# Designing a nanobody against a Steinernema RlpA-like domain

The target is the RlpA-like protein double-psi beta-barrel domain-containing protein from Steinernema.

Target sequence: MFTFLCGVHIEQEQDGDFTYYNDAGFGACGDPIDAATEDLVAVSYEWFSTDEFPNPNNDPVCKNVCVTVSYGGKSITVPVKDKCPSCNKHHLDLSQSAFQQLADLDVGHVYGAKFTFVYCYKNV

Starting nanobody, numbered sequentially: QVQLQESGGGLVQAGGSLRLSCAASGSIASADGMGWYRQAPGKQREFVAVSMGDRTIYAGSVKGRFTISRDNAKNTVYLQMNSLEPEDTAVYYCNVYIDDEQYWGQGTQVTVSA

Folding the sequences together gives this model.
């Protein structure tokens, strides 16, 4: 069950922190997004292999990849749909709807979380 | 490097229609996405429509009334606006997304009178 993605180690738990955003627009992974209402995550640009995939739509980090985020005894799994150009590798920018499942929005920035890249296993 | 210019705005009565055009100075055939946003006086800019890949999203307030499209041969993005309401009054901006970059137009005024 352990699989390597370019630049990403599937099922390897990371220490992290998270914020939220609520923009609508172009998702770096090639889908339109509305981060106010859809559960999704923007991950650090450092997880993208820009030299091999200059167009981020084609990057393996966008292909059936989700992030499981754990904080305060809660856990959610959301798809990678976007790139965070200002985030280091440990920083996730969750959609507003995803963030609300883990913490109050007025917290703004949550430290002491864990996250893991996983393949998205969706309804069949 | 891509320059965008909107046109087709103006004054229209409620219930009317307008078609906005957004002409590009370069090819948009390789664009990953296209979109329209609007900004009313004293309000934040809001999305209207975004098309990317084989999916399109619309703001709830315009769904069913507005349609985004493009003509790659003419390097033009369109917004067909039907059943216009006074609340649609705003400056409308087009944008395109090419290779991880967004390009914006200068905007065109749409005014819907009661």
């Amino acid at each position: 069950m352990f699989t390597f993605l370019c630049g990403v180690h599937i099922e390897q738990e990371q220490d992290g922190d998270f914020t939220y955003y609520n923009d609508a627009g172009f998702g770096a992974c090639g889908d339109p997004i509305d981060a106010a209402t859809e559960d999704l995550v923007a991950v650090s640009y450092e997880w993208f292999s820009t030299d091999e995939f200059p167009n981020p739509n084609n990057d393996p980090v966008c292909k059936n990849v989700c992030v499981t985020v754990s904080y305060g005894g809660k856990s959610i799994t959301v798809p990678v749909k976007d790139k965070c150009p200002s985030c280091n590798k440990h920083h996730l920018d969750l959609s507003q709807s995803a963030f609300q499942q883990l913490a109050d929005l007025d917290v703004g920035h949550v430290y002491g979380a864990k996250f893991t890249f996983v393949y998205c296993y969706k309804n069949v | 490097q891509v320059q965008l210019q909107e046109s087709g705005g103006g004054l229209v009565q409620a219930g009317g229609s307008l078609r906005l055009s957004c002409a590009a100075s370069g090819s948009i055939a390789s664009a990953d996405g296209m979109g329209w946003y609007r900004q009313a006086p004293g309000k934040q800019r809001e999305f209207v429509a975004v098309s990317m890949g084989d999916r399109t999203i619309y703001a709830g307030s315009v769904k069913g009334r507005f349609t985004i499209s493009r003509d790659n041969a003419k390097n033009t993005v369109y917004l067909q606006m039907n059943s216009l309401e006074p609340e649609d009054t705003a400056v409308y901006y087009c944008n395109v997304y090419i290779d991880d970059e967004q390009y914006w137009g200068q905007g065109t005024q749409v005014t819907v009178s009661a």

All structures and outcomes here are computed predictions, untested by experiment.

## Round 1

What do the binder substitutions G to A at position 33, V to I at 50 and I to R at 98 do?

Prediction: Binding is expected to be far weaker, with no reliable pose. Binder V50, in CDR2, packs against target G25, F26 and P32, while G33 (CDR1) grazes F26 and I98 (CDR3) has no steady contact. All three grow, so the cause is unclear.

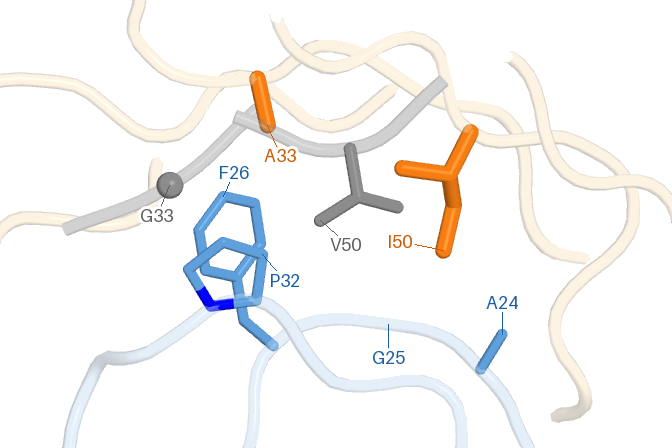
Substitutions at binder positions 50 and 33 near target F26 and P32, with old side chains gray, new ones orange and target residues blue. Each close-up shows one of several predicted models, with close polar atoms joined by dashes; the text counts only contacts that most of the models share.

## Round 2

What about M to H at position 52, N to V at 95 and Q to I at 102?

Prediction: This is a much poorer predicted binder, with uncertain docking. Flexible M52 (CDR2) lies against target F26 and G30 to P32; N95 and Q102 (CDR3) also meet F26. A ring and two branched side chains may fit less readily.

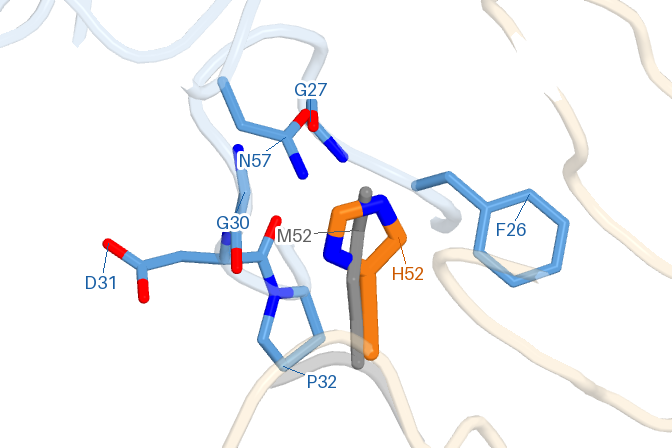
Binder M to H at 52, near target F26 and P32.

## Round 3

How do D to N at position 32, M to L at 34 and Y to Q at 97 fare?

Prediction: They are expected to hurt badly, leaving no dependable pose. Binder D32 (CDR1) hydrogen-bonds to target N55 and N57, and M34 brushes F26. Polar glutamine may cover target F26 less well than Y97 (CDR3) does.

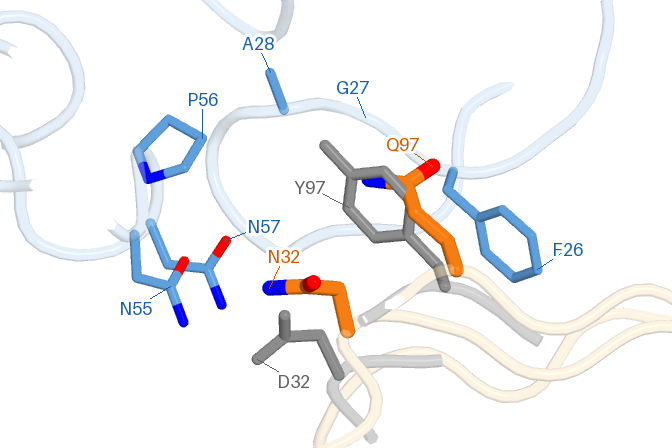
Substitutions at binder positions 97 and 32, near target F26 and N55.

## Round 4

What follows from M to V at position 34, I to M at 57 and Y to R at 97?

Prediction: Predicted binding is much weaker. Binder R97 still packs on target F26, and gains a hydrogen bond to its backbone, packing on A28 and a salt bridge to D82. However, the pose shifts: position 57 (CDR2) loses target I33, D32 loses its bond to target N55, and framework contacts with target A24 rearrange. New polar contacts need not mean a better design.

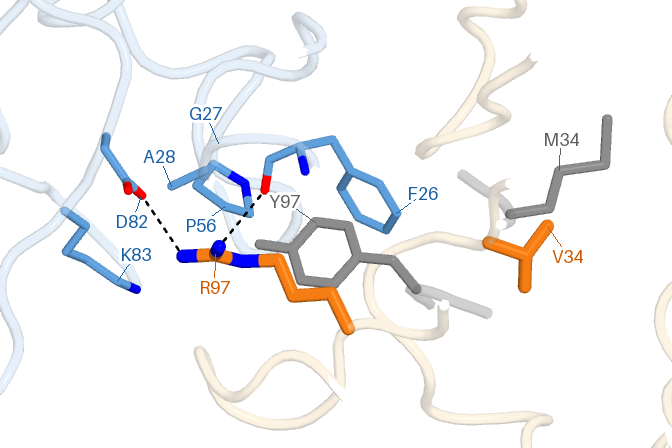
Substitutions at binder positions 97 and 34, near target F26 and D82.

## Round 5

What about D to N at position 32, Y to L at 97 and D to E at 100?

Prediction: This is a better predicted binder and becomes the current lead. Nonpolar L97 keeps the packing on target F26, and I57 gains contact with target D34. Binder N32 loses the hydrogen bonds to target N55 and N57, while E100 (CDR3) stays against target P56 without the salt bridge to K83. Those polar links appear dispensable, but the contacts do not clearly explain the gain.

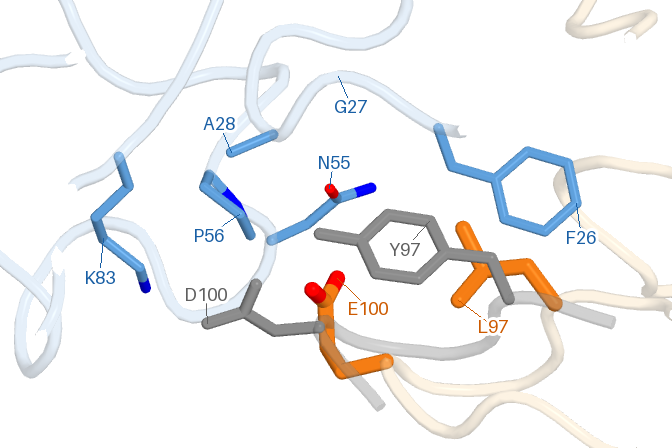
Substitutions at binder positions 100 and 97, near target P56 and F26.

## Round 6

How do M to S at position 52, R to H at 55 and N to D at 95 compare?

Prediction: The set is predicted to be strongly deleterious, with no trustworthy pose. In the current lead, R55 (CDR2) forms a salt bridge with target D31, despite the like charge of target K81 nearby. Mostly neutral histidine probably cannot replace it, and serine offers less packing than M52.

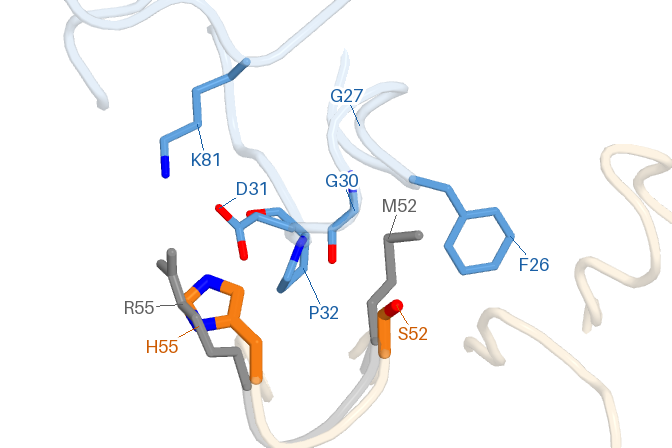
Substitutions at binder positions 52 and 55, near target D31 and K81.

## Round 7

What do M to L at position 52, R to N at 55 and T to D at 56 do?

Prediction: Expected binding falls sharply, and placement is uncertain. Binder T56 only grazes target P32, but removing R55's charge while adding an acid may make CDR2 a poor partner for target D31.

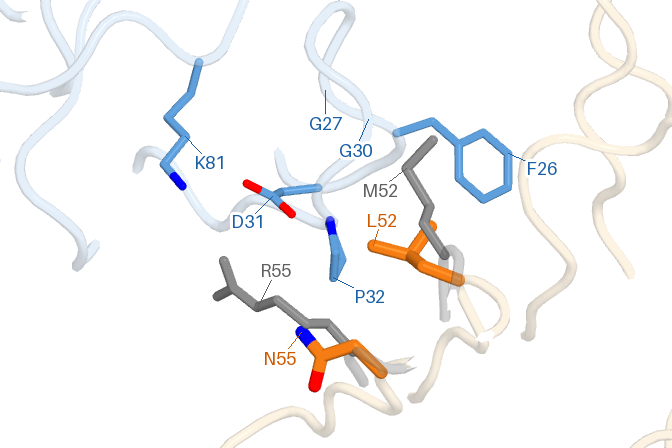
Substitutions at binder positions 52 and 55, near target D31 and P32.

## Round 8

What about G to A at position 33, V to I at 50 and I to T at 57?

Prediction: They are expected to hurt greatly, with docking unresolved. Binder I57 rests on target P32, I33 and D34, where threonine offers less nonpolar surface. The other two substitutions also appear in round 1 and could contribute.

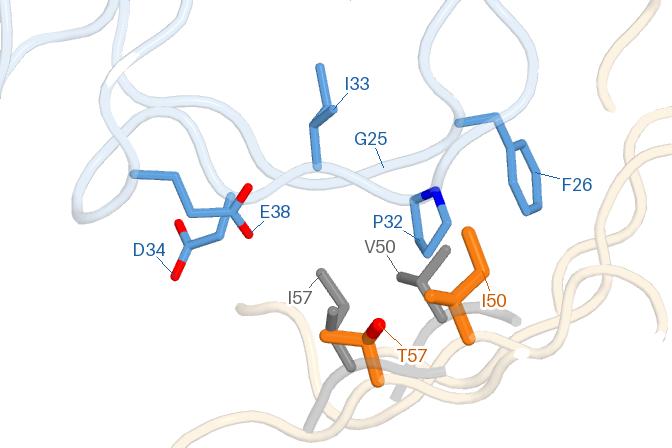
Substitutions at binder positions 57 and 50, near target P32 and I33.

## Round 9

How do A to V at position 31, V to I at 50 and L to Y at 97 fare?

Prediction: A far poorer predicted binder results, without a credible pose. Binder A31 (CDR1) has no steady contact, and tyrosine at 97 packs on target F26 in the starting design, so the contacts offer little explanation.

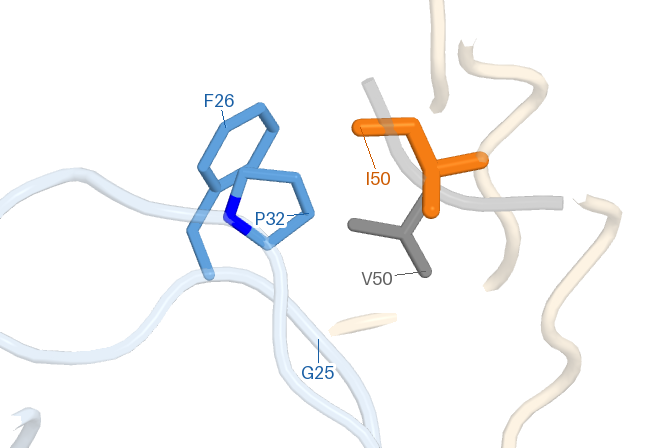
Binder V to I at 50, near target G25, F26 and P32.

## Round 10

What follows from V to T at position 50, R to S at 55 and L to D at 97?

Prediction: Modelled binding is far weaker, with no settled pose. Two nonpolar contacts with target F26 turn polar or charged, and serine cannot form the salt bridge to target D31. Any of these could be costly.

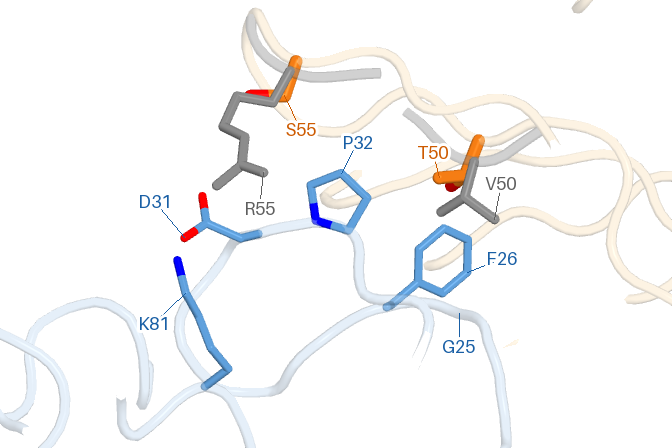
Substitutions at binder positions 50 and 55, near target F26 and D31.

## Round 11

What about G to P at position 33, S to Y at 51 and I to V at 57?

Prediction: The effect is predicted to be severely deleterious, with docking uncertain. Binder G33 and S51 (CDR2) only skim target F26, yet proline restricts the backbone and tyrosine adds bulk, possibly distorting the loops. Valine also offers less packing than I57.

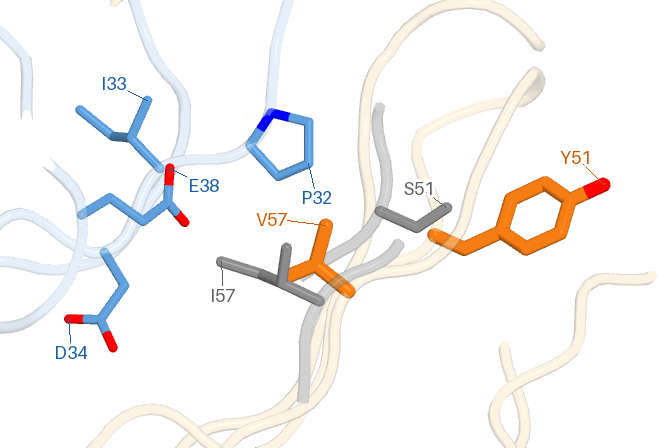
Substitutions at binder positions 57 and 51, with target P32 and I33.

## Round 12

What do S to L at position 51, M to A at 52 and L to P at 97 do?

Prediction: They are expected to hurt badly, and no reliable complex emerges. Alanine and proline probably withdraw packing from target F26, and proline also removes a backbone hydrogen-bond donor.

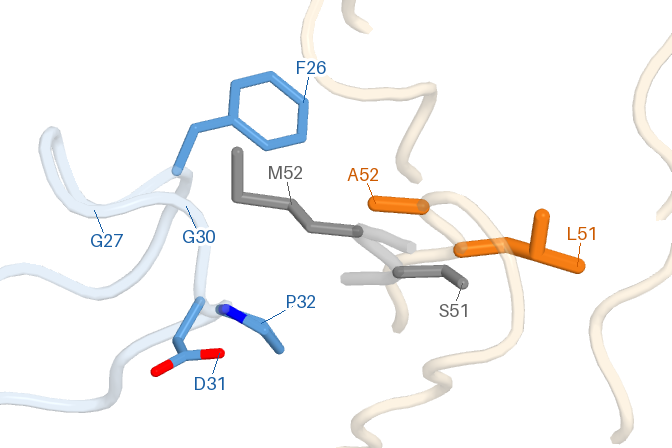
Substitutions at binder positions 52 and 51, near target F26 and G30.

## Round 13

How do G to D at position 33, I to W at 57 and N to I at 95 compare?

Prediction: Predicted binding is much weaker, with an unresolved pose. Aspartate brings charge near target F26, isoleucine replaces an amide touching that ring, and tryptophan may not fit against target P32 and I33.

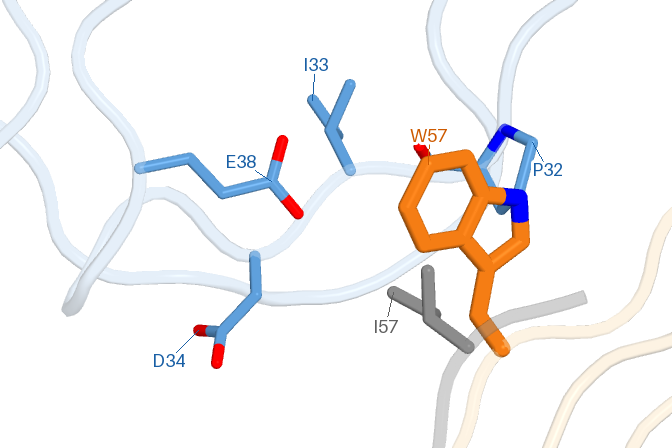
Binder I to W at 57, near target P32 and I33.

## Round 14

What about M to L at position 34, I to A at 57 and E to N at 100?

Prediction: This is a much poorer predicted binder, lacking a dependable pose. Alanine probably gives up most of I57's packing, though shortening the side chain against target P56 could also matter.

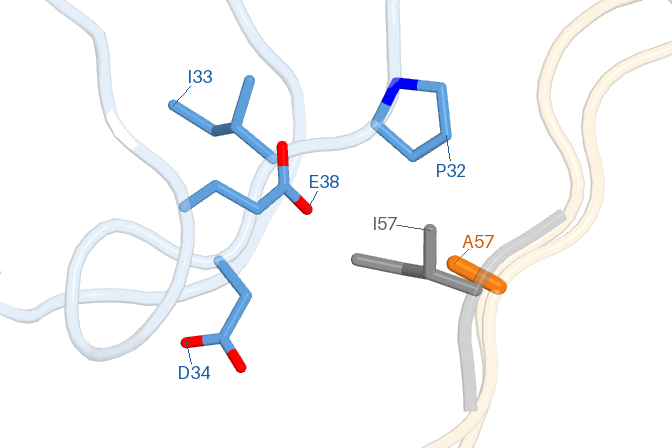
Binder I to A at 57, near target I33 and D34.

## Round 15

What follows from M to E at position 34, V to Y at 50 and V to L at 96?

Prediction: The trio is predicted to be highly deleterious, with placement uncertain. Tyrosine may crowd target G25, F26 and P32. Binder M34 and V96 (CDR3) hardly reach F26, but typically face the nanobody core, where a charge is unwelcome.

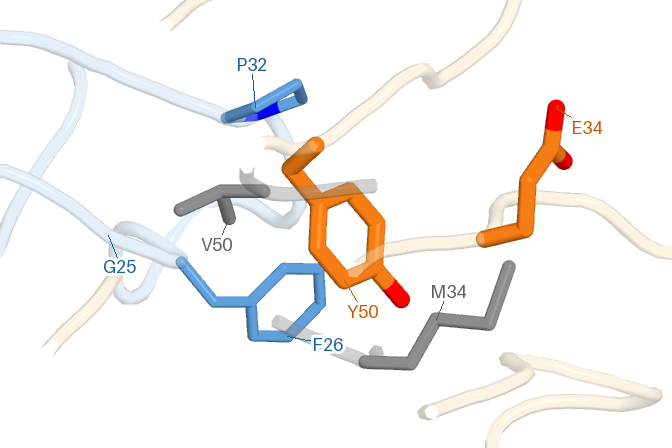
Substitutions at binder positions 50 and 34, near target G25 and F26.

## Round 16

How do G to R at position 33, T to S at 56 and L to R at 97 fare?

Prediction: Expected binding drops steeply, with no credible pose. Two long, charged side chains arrive near target F26. Arginine at 97 also accompanies the loss in round 4, though neither round isolates it.

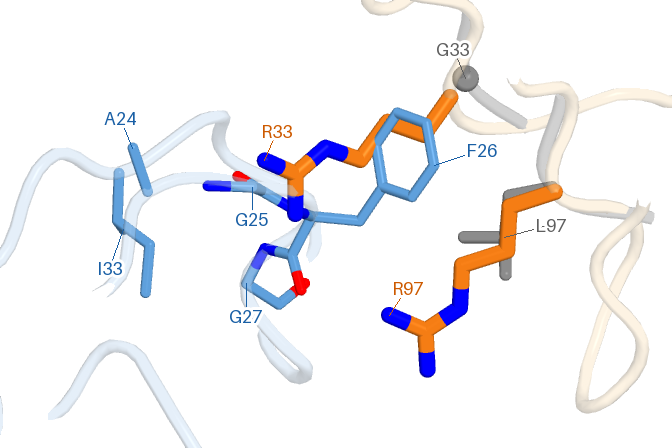
Substitutions at binder positions 97 and 33, near target F26 and G27.

## Round 17

What do V to I at position 50, M to I at 52 and I to Y at 57 do?

Prediction: Together they are expected to hurt greatly, leaving docking unresolved. All three positions pack against target P32, so extra branching and a ring may spoil the fit.

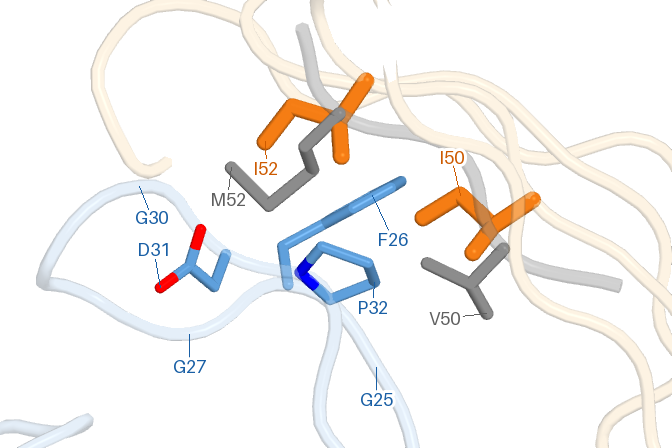
Substitutions at binder positions 52 and 50, near target F26 and P32.

## Round 18

What about V to I at position 50, M to Q at 52 and G to R at 53?

Prediction: Predicted binding is stronger, and this becomes the current lead. Binder I50 extends its packing to target A24. Q52, unbranched near the backbone like methionine, keeps the old contacts and hydrogen-bonds to the backbone of target G27. R53 (CDR2), replacing a glycine with no steady contact, adds a salt bridge to target D31 and a hydrogen bond to the G30 backbone. These gains plausibly outweigh I57 losing target D34, but none is isolated. I50's earlier appearances in losing sets evidently do not rule it out.

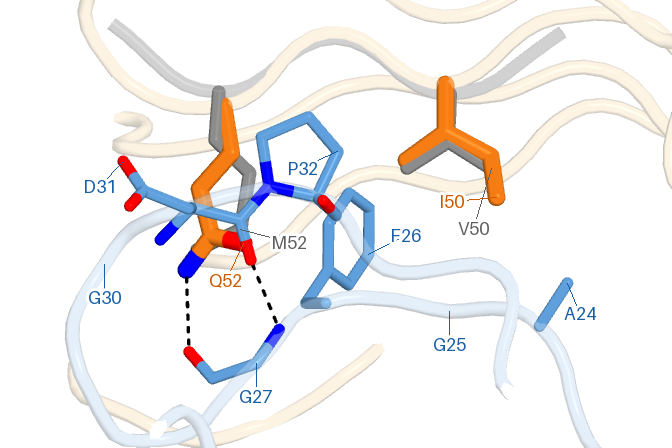
Substitutions at binder positions 52 and 50, near target A24, F26 and G27.

## Round 19

How do S to D at position 51, I to E at 57 and E to L at 100 compare?

Prediction: This is a far poorer predicted binder, with no trustworthy pose. Two acids enter CDR2, which faces acidic target D31, and one replaces the nonpolar contact with target P32 and I33. Leucine's effect beside target P56 cannot be separated.

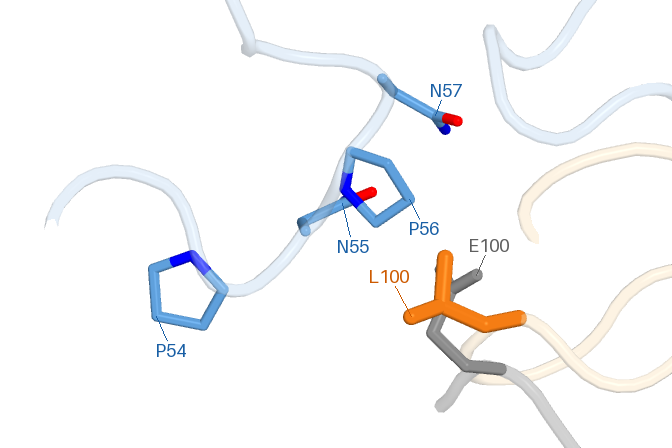
Binder E to L at 100, near target P56.

## What this target wants from a binder

The best design comes from round 18, carries the substitutions of rounds 5 and 18, and has a confidently modelled interface.

Final sequence: QVQLQESGGGLVQAGGSLRLSCAASGSIASANGMGWYRQAPGKQREFVAISQRDRTIYAGSVKGRFTISRDNAKNTVYLQMNSLEPEDTAVYYCNVLIDEEQYWGQGTQVTVSA

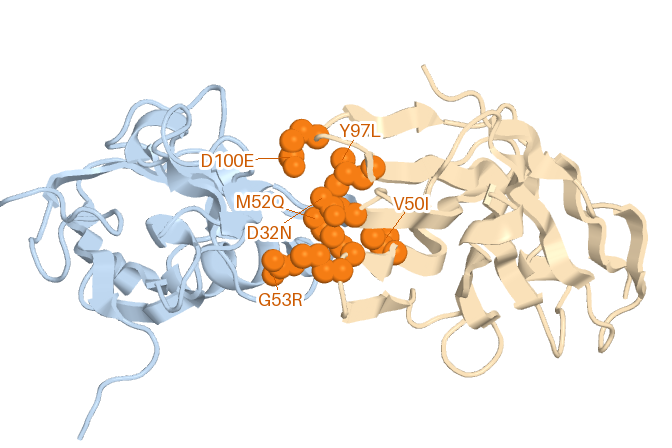
The final complex, with the target pale blue, the binder pale orange and side chains that differ from the start as orange spheres.

The predictions favor covering target F26 and P32. Binder I50 and Q52 touch both, L97, N95 and Q102 surround F26, and I57 rests on P32 and I33. Medium-sized nonpolar side chains suit 50, 57 and 97, while 52 appears to need a long, flexible one, with glutamine also bonding to the target backbone. Arginines at 53 and 55 pair with target D31. At the edges, framework F47 meets target A24 and D34, and E100 meets target P56.

The predictions discourage acids in CDR2, charge at 97, and replacing binder G33, R55, I57 or N95. Substitutions always come in threes here, so these preferences are inferences from combinations.